Mutating a nanobody against a MarR-type protein

The target was a MarR-type helix-turn-helix domain protein from Betaproteobacteria. Its binding site was a mostly helical surface, rich in hydrophobic side chains with polar and charged residues among them.

Target sequence: MRSSILRMRNNSSPDAASTGPTGKHSPRLFNLLSQARQNLFRSADAVFTSELGYSGTQVVALFVLKSEEGCQLKDLGRLLQLKNSAVTGLVSRMEENGLIVRGQSALDARAGSLQLSPRGQQVLAAALPVLDSLNAQLKHGFSEEELAVVARFLIHAAGLRFHQDHPPSTTPQEQDHAST

Starting nanobody: EVQLVESGGGLVQAGGSLRLFCAASGFTFSDYIMAWLRQAPGKRREWVADITDKGIIYYADSVKDRFTISRDNAKNTVSLQMNSLKPEDTAIYFCARFNLSDVILSLFLAENNIYWGQGTQVTVSS

Predicted complex (target, then binder):
């Protein structure tokens, strides 16, 4: 598996390897990252929908609720990166689909917590082999060492904070006084 | 809940040594790649070293032969032995985890498979 066979990022436009009109670099790597995430999300969602009958977000919500005892609507929204209105709609659809139930009483400290129904637990169990297959397909053709390099890059990128150019600190003035 | 807690930072003279520790909880530690990163004032966070779930180790060129990463899966800890410290090693040091087997799930989560500790300050005086 050589880089020339992989097209070595040659998929970018012809001007990506050269200076464009402004002399700016090509955003090819950022475009590739964005496209990969978007395409993987869309593709995984389609597979969950076709195999399980539920959106990827609904399936992942089941994973979150299984692992997060006492999870409330605000917690689910935070973990799924959903605004309050979006997570409210998600929960309503999952309740209508019989996947989750609410806590029993307003007086109970656990009131309002979200819990898996027996149907939700069955769907979650069916989702495990689907998830395993998708992750295996993503990693296909790469060695453990190659994937470790990918992980290193992703860890670097996720923590990267670009710095701005900025004047150096004032240089100390040398003050030598030779006295006779 | 997932927690990474760094410790062992402090003030040390150039040429000295420190050992950093990262205590992990809330996940199956042995499944994760563990990493150390650092951020100096006004600079970007940079990768220092990592150790995979299979024990494969990588170092940044700037610390190779001076720093040693290790993990203890029984104690859920990763450590960084830092020898021959230089003023340019002054930074906040962060522990991170990453698991490639959870990539598809992470597409839908706010917290990707990458999670960061709070950091520990290392200051190397000249």
């Amino acid at each position: 598996m050589r880089s020339s066979i992989l097209r070595m990022r040659n998929n970018s436009s012809p001007d990506a390897a050269s200076t464009g009109p402004t002399g700016k670099h090509s955003p090819r790597l950022f475009n590739l990252l964005s496209q990969a995430r978007q395409n993987l999300f869309r593709s995984a969602d389609a597979v969950f929908t076709s195999e399980l009958g539920y959106s990827g977000t609904q399936v992942v919500a089941l994973f979150v609720l299984k692992s997060e005892e006492g999870c409330q609507l605000k917690d689910l929204g935070r973990l799924l990166q959903l605004k309050n209105s979006a997570v409210t709609g998600l929960v309503s659809r999952m309740e209508e689909n019989g996947l989750i139930v609410r806590g029993q009483s307003a007086l109970d400290a656990r009131a309002g917590s979200l819990q898996l129904s027996p149907r939700g637990q069955q769907v979650l169990a069916a989702a495990l082999p689907v998830l395993d297959s998708l992750n295996a397909q993503l990693k296909h053709g790469f060695s453990e060492e190659e994937l470790a390099v990918v992980a290193r890059f992703l860890i670097h990128a996720a923590g990267l904070r670009f710095h701005q150019d900025h004047p150096p600190s004032t240089t100390p003035q040398e003050q030598d006084h030779a006295s006779t | 809940e997932v927690q990474l807690v760094e410790s062992g930072g402090g003030l040390v003279q150039a040429g000295g040594s420190l050992r950093l520790f990262c205590a992990a909880s809330g996940f199956t530690f042995s499944d994760y790649i563990m990493a150390w990163l650092r951020q100096a004032p006004g600079k970007r966070r940079e990768w220092v070293a990592d150790i995979t779930d299979k024990g494969i180790i990588y170092y940044a060129d700037s610390v190779k032969d001076r720093f040693t990463i290790s993990r203890d899966n029984a104690k859920n800890t990763v450590s960084l032995q830092m020898n021959s410290l230089k003023p340019e090693d002054t930074a906040i040091y962060f522990c991170a985890r990453f698991n490639l087997s959870d990539v598809i799930l992470s597409l839908f989560l706010a917290e990707n498979n990458i999670y960061w500790g709070q950091g520990t300050q290392v200051t190397v005086s000249s």

All structures and outcomes here were predicted computationally, and none was tested by experiment. Numbering runs sequentially along each chain and follows no antibody scheme.

In the starting model, the nanobody's CDR3 loop laid Ile104, Leu105, Leu107 and Phe108 against target residues including Leu40, Phe41, Val60 and Leu131. Its CDR2 loop, its framework and the base of CDR3 met the target helix carrying Glu145, Arg152 and Ile155. Each mutant was made from the best design so far, called the parent, and compared with it.

Leu107Glu + Phe108Gln + Ala110Thr had a far lower predicted affinity. In the parent, Leu107 lay against target Leu40 and Phe41, and Phe108 nestled among target Phe41, Ala44, Phe48, Gly56 and Val60. The mutant could not be placed reliably, but burying a charge and an amide on this greasy surface would probably cost hydration with little in return.

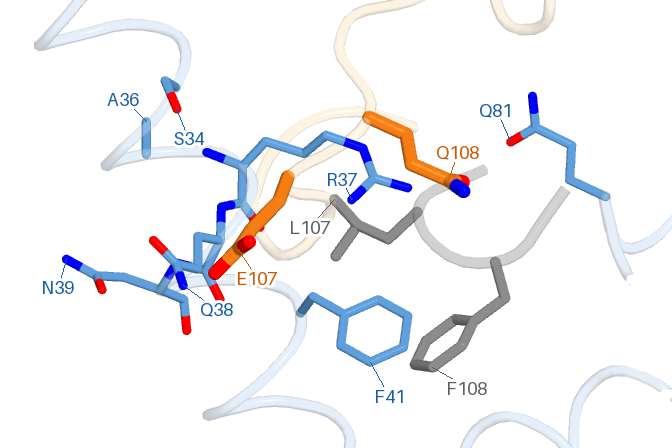
Phe108Gln and Leu107Glu overlaid on the parent's pose near target Arg37 and Phe41, with old side chains gray, new ones orange and target residues blue. In every panel, a dashed line is a polar contact in that particular model; the description keeps to bonds found in a majority of the models.

Thr52Ile + Asn112Pro left predicted affinity about the same, and the parent was kept. Ile52 only grazed target Glu144 and Ala148, as Pro112 did target Ala158. New contacts, including a salt bridge from binder Asp50 to target Arg152, may have been offset by lost framework packing on target Ile155, Gly159 and Leu160.

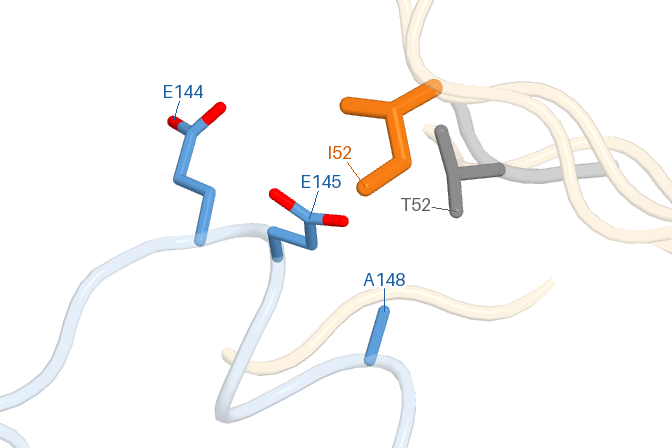
Thr52Ile beside target Glu144, Glu145 and Ala148.

Leu100Ile + Leu107Lys + Leu109Tyr was computed to be strongly unfavorable. The parent's leucines had covered target Leu147, Leu40, Phe41 and Val60, and no trustworthy pose remained. Lysine was a plausible culprit, bringing positive charge to a nonpolar patch beside target Arg37, though the other mutations may have contributed.

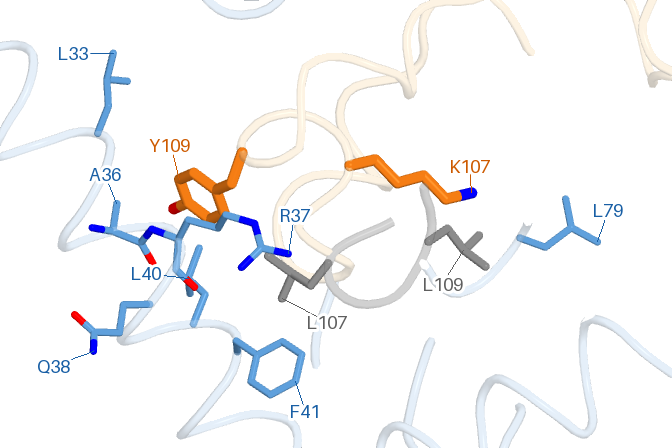
Leu109Tyr and Leu107Lys overlaid on the parent's pose near target Arg37, Leu40, Phe41 and Leu79.

With Leu105Phe + Phe108Asn + Ala110Val, predicted affinity was lower and the binding mode uncertain. Leu105 had fitted against target Val60, Phe63 and Leu131. A ring there apparently could not make up for exchanging the broad face of Phe108 for a small amide.

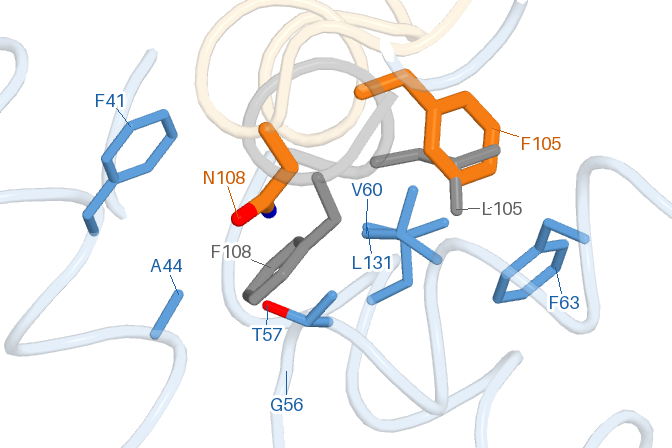
Phe108Asn and Leu105Phe with target Phe41, Val60, Phe63 and Leu131.

Asp102Asn + Leu107Ile + Leu109Ala lowered predicted affinity. Asn102 stayed peripheral, and Ile107 kept the leucine's packing and its backbone hydrogen bond to target Arg37. Ala109 barely reached target Val60, where leucine had rested, and binder Leu37 left target Ile155. Looser packing may have mattered, but the contacts did not single out a cause.

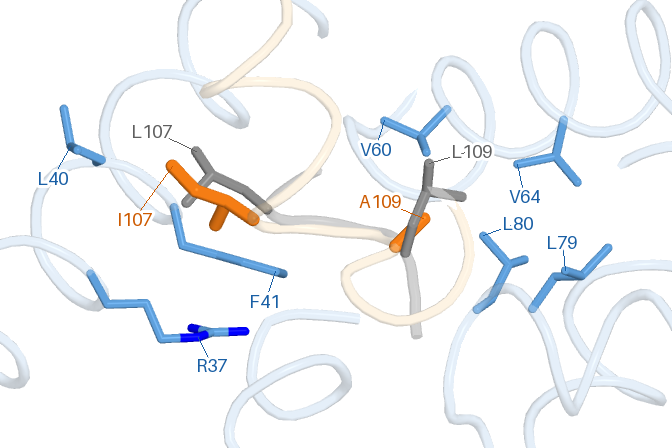
Leu107Ile and Leu109Ala with target Leu40, Phe41, Val60 and Leu79.

Ser101Asn + Asp102Tyr + Phe108Val was computed to be highly unfavorable and gave no dependable pose. The parent's Ser101 had made a backbone hydrogen bond to target Asn135, which Asp102 only brushed. Valine is hydrophobic but was probably too short to span the surface beneath Phe108.

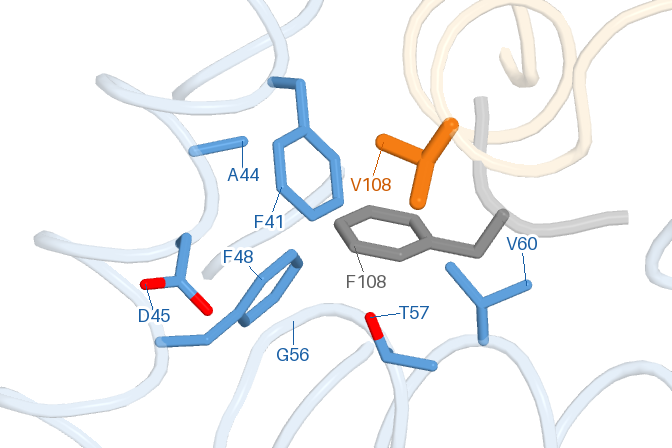
Phe108Val among target Phe41, Ala44, Phe48 and Val60.

Leu109Ala + Ala110Arg + Asn113Leu gave a higher predicted affinity and became the parent. Ala110 had touched target Leu79 and Gln81, with a backbone hydrogen bond to the former. Arg110 lay along Gln81 and hydrogen-bonded to it, so a long polar side chain may have suited this target loop. Ala109 again loosened the contact with target Val60, Leu113 found no steady partner, and binder Val103 and Ile104 lost backbone bonds to target Asn135, leaving the gain only partly explained.

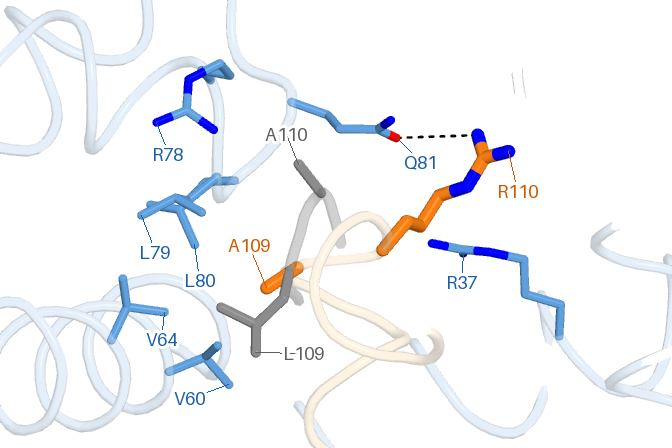
Ala110Arg and Leu109Ala near target Val60, Leu79, Leu80 and Gln81.

For Tyr58Asn + Phe98Tyr, predicted affinity was much lower. Tyr58 had covered target Ala148, Val149 and Arg152, whereas asparagine made no lasting contact. Tyr98 kept the phenylalanine's hold on target Ala151 and Ile155 but lost Leu154. Reduced coverage of this helix was the likely cost.

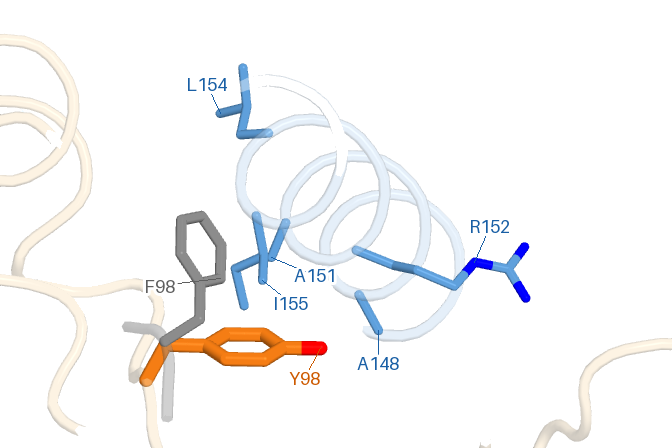
Phe98Tyr beside target Ala151, Leu154 and Ile155.

Asp53Ser + Ser101Asp was computed to be unfavorable. Ser53 hydrogen-bonded to target Glu144 where aspartate had been idle, and Asp101 turned a hydrogen bond to target Lys139 into a salt bridge. Packing was rearranged elsewhere, with gains for binder Ile33 and Trp47 and losses for Lys54, Tyr58 and Phe98. These contacts did not readily explain the decline.

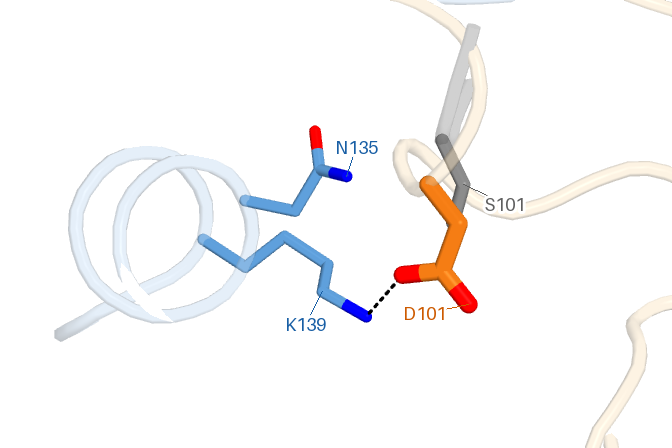
Ser101Asp with target Asn135 and Lys139.

Ser101Asp + Glu111Asp was computed to be favorable, and both mutations were carried forward. Asp101 formed the salt bridge to target Lys139 while keeping the serine's packing and backbone bond at target Asn135. Glu111 had skimmed target Arg78, Leu79 and Gln81, and the shorter aspartate skimmed only Leu79. Charge pairing plausibly helped, although the preceding mutant showed that it was no guarantee.

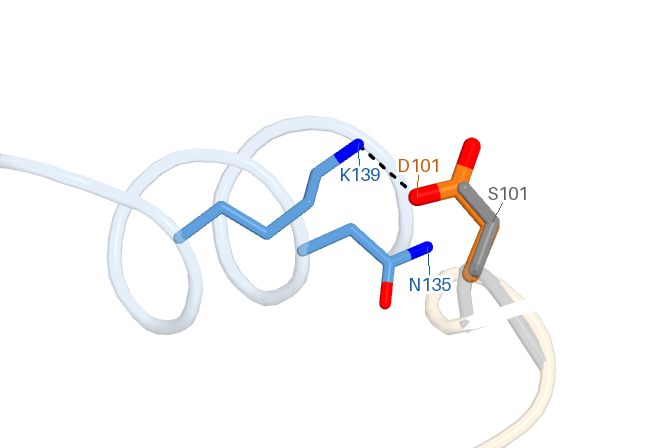
Ser101Asp next to target Asn135 and Lys139.

Leu105Trp + Leu107Ile + Arg110Tyr sharply lowered predicted affinity and shifted the pose. Trp105 touched target Val60 in place of Phe63 and Leu131, suggesting that the indole was too bulky for the leucine's seat. Tyr110 lost the arginine's contact with target Gln81, while Ile107 kept the partners leucine had.

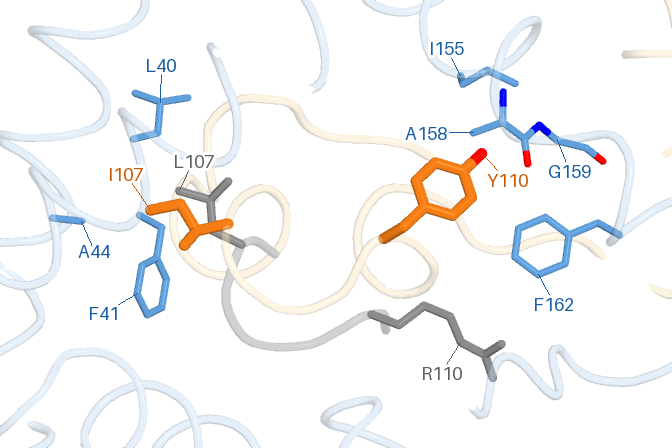
Arg110Tyr and Leu107Ile, with the parent overlaid on the mutant's pose, near target Leu40, Phe41, Ile155 and Phe162.

Ile56Asn + Leu107Trp + Phe108Asn was computed to be very unfavorable, with no reliable placement. Ile56 had leaned on target Glu144 and Glu145, and Leu107 and Phe108 had shared target Phe41. Enlarging one of that pair while making the other small and polar probably spoiled their fit.

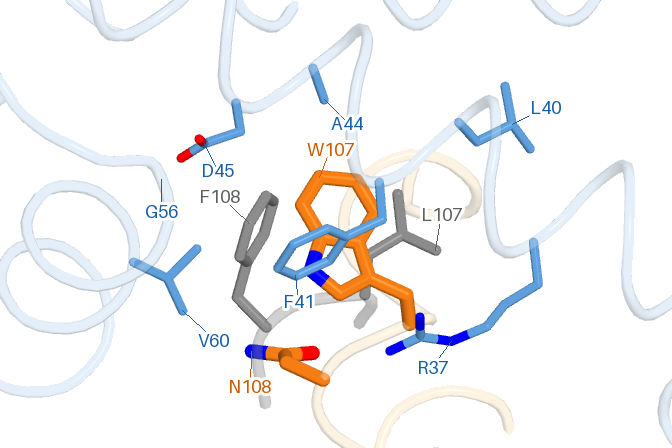
Phe108Asn and Leu107Trp overlaid on the parent's pose near target Leu40, Phe41, Ala44 and Val60.

Thr52Ile + Asp111Ile raised predicted affinity and became the parent. Threonine had barely reached target Ala148, but Ile52 settled against target Glu144, whose methylene groups offer a nonpolar surface. Ile111 gave up a faint contact with target Leu79. The pose shifted, shedding some packing while bringing binder Ile33 onto target Ala148, binder Trp47 onto target Ile155, and binder Asp50 into a salt bridge with target Arg152. Thr52Ile had appeared earlier in a neutral mutant, so any benefit seemed to depend on context.

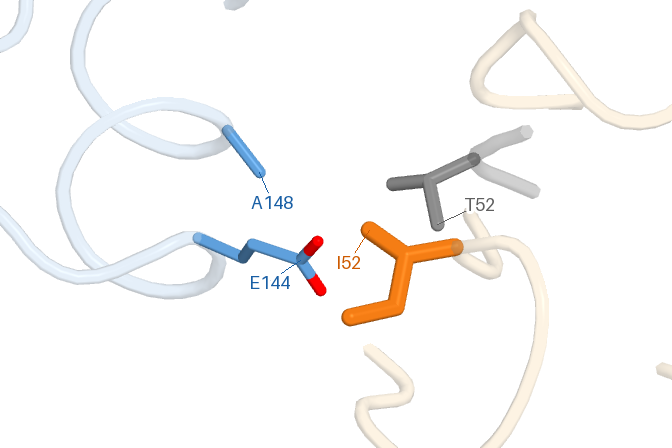
Thr52Ile beside target Glu144 and Ala148.

With Phe98Glu + Phe108Ile + Arg110Thr, predicted affinity was far lower and the pose was undetermined. The parent's rings had covered separate hydrophobic patches, Phe98 at target Ala151 and Ile155, and Phe108 around target Phe41 and Val60. A carboxylate and a smaller branched side chain were presumably poor substitutes, and the arginine that had met target Gln81 was gone too.

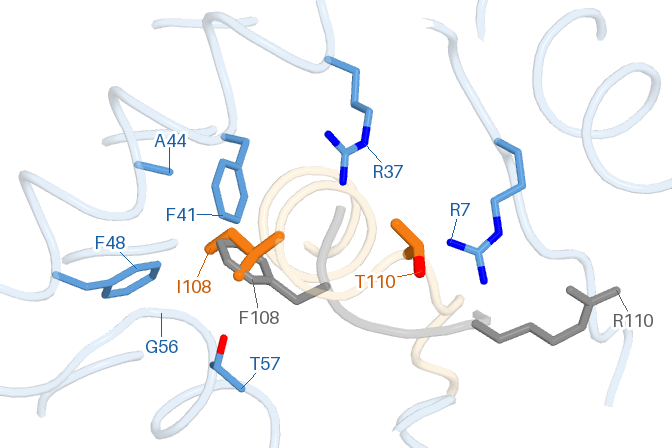
Phe108Ile and Arg110Thr with target Arg37, Phe41, Ala44 and Phe48.

Ile33Gly + Asp50Asn + Ile114Tyr was computed to be strongly unfavorable. It removed the side chain resting on target Ala148, neutralized the partner of target Arg152, and put a larger residue where isoleucine had met target Ile155. Any of these could have hurt, and the model was too uncertain to distinguish them.

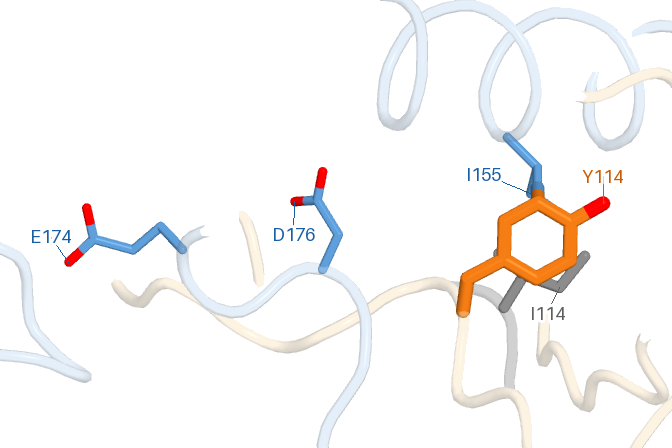
Ile114Tyr with target Ile155, Glu174 and Asp176.

Asp101Tyr + Leu107Met + Arg110Ser had a much lower predicted affinity. Tyr101 kept the backbone bond to target Asn135 but forfeited the salt bridge to Lys139. Met107 made a backbone bond to target Arg37 but no longer lay against Phe41, and Ser110 lost the backbone bond to target Leu79. Losses along the loop probably added up.

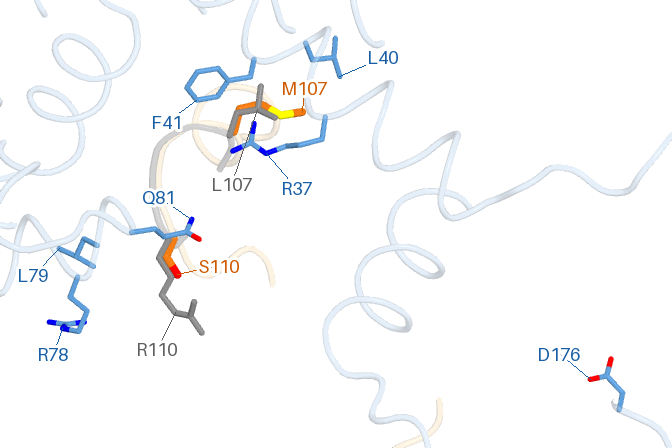
Leu107Met and Arg110Ser near target Arg37, Phe41, Leu79 and Gln81.

Asp53Ser + Tyr58His + Phe98Tyr was computed to be favorable and was adopted. Ser53 gained side-chain and backbone hydrogen bonds to target Glu144, and removing a negative charge near that glutamate may also have helped. His58 gave up the tyrosine's contact with target Arg152 and just grazed Glu145, while Tyr98 stayed on target Ala151 and Ile155. Both Asp53Ser and Phe98Tyr had appeared in unfavorable mutants, so the accompanying mutations or the changed parent seemed to matter.

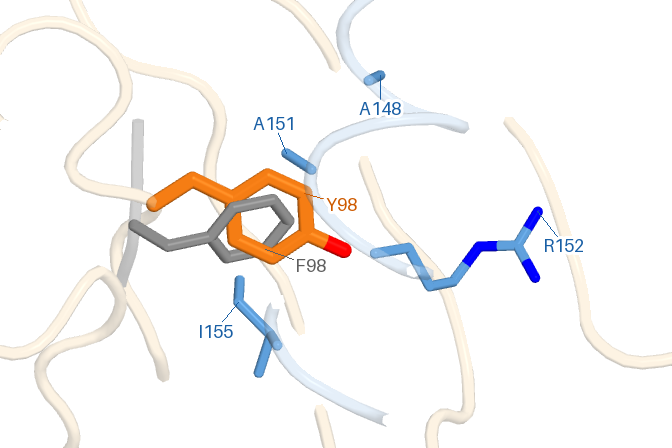
Phe98Tyr with target Ala148, Ala151, Arg152 and Ile155.

Ile56Thr + Val103Ile + Ile114Asp gave a higher predicted affinity and was kept. Ile103 retained the valine's contact with target Leu138 and also reached Leu154, perhaps filling spare hydrophobic space. Thr56 still touched target Glu145, Asp114 still touched target Ile155, and binder Tyr98 picked up target Ala148. The added packing offered a plausible explanation, though no mutation was tested alone.

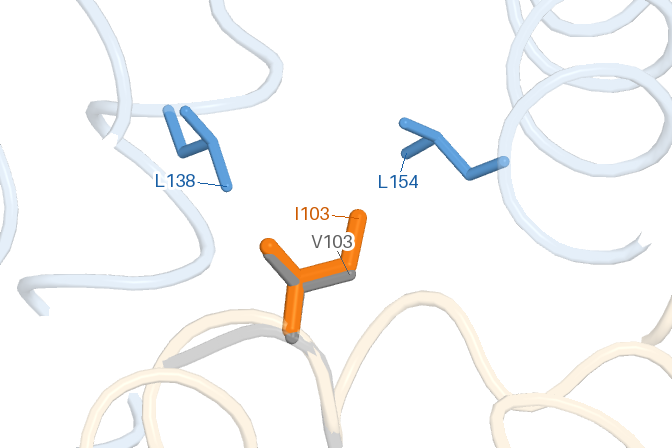
Val103Ile with target Leu138 and Leu154.

That mutant was the best design overall, with a predicted affinity far higher than the start and a confidently modelled interface. It carried Thr52Ile + Asp53Ser + Ile56Thr + Tyr58His + Phe98Tyr + Ser101Asp + Val103Ile + Leu109Ala + Ala110Arg + Glu111Ile + Asn113Leu + Ile114Asp.

Final nanobody: EVQLVESGGGLVQAGGSLRLFCAASGFTFSDYIMAWLRQAPGKRREWVADIISKGTIHYADSVKDRFTISRDNAKNTVSLQMNSLKPEDTAIYFCARYNLDDIILSLFARINLDYWGQGTQVTVSS

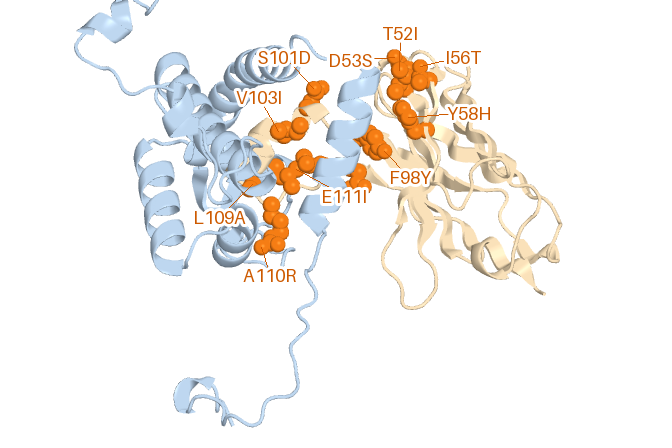
The final complex, with the target pale blue, the nanobody pale orange and side chains that differ from the start as orange spheres.

Against this target, the predictions favored a hydrophobic CDR3 core of particular shape: Phe108 across target Phe41, Ala44 and Val60, Leu107 on target Leu40 and Phe41, and Leu105 on target Phe63 and Leu131. Aliphatic side chains at binder positions 100, 103 and 104 extended the coverage to target Leu134, Leu138, Leu147 and Leu154, with an aromatic ring at binder position 98 over target Ala151 and Ile155.

Around that core, the favored designs paired binder Asp50 and Asp101 with target Arg152 and Lys139, respectively. They met target Glu144 with uncharged residues, Ile52 for packing and Ser53 for hydrogen bonding, and laid Arg110 along target Gln81. Backbone hydrogen bonds to target Arg37, Leu79 and Asn135 held the loop in the final model.

The predictions argued against putting charged or small polar residues into the core, or removing the aspartates that formed salt bridges. Every mutant that replaced binder Leu105, Leu107 or Phe108 had a lower predicted affinity, even with a hydrophobic substitute. Because mutations always came in groups, those recurring patterns are a firmer guide than any single new contact.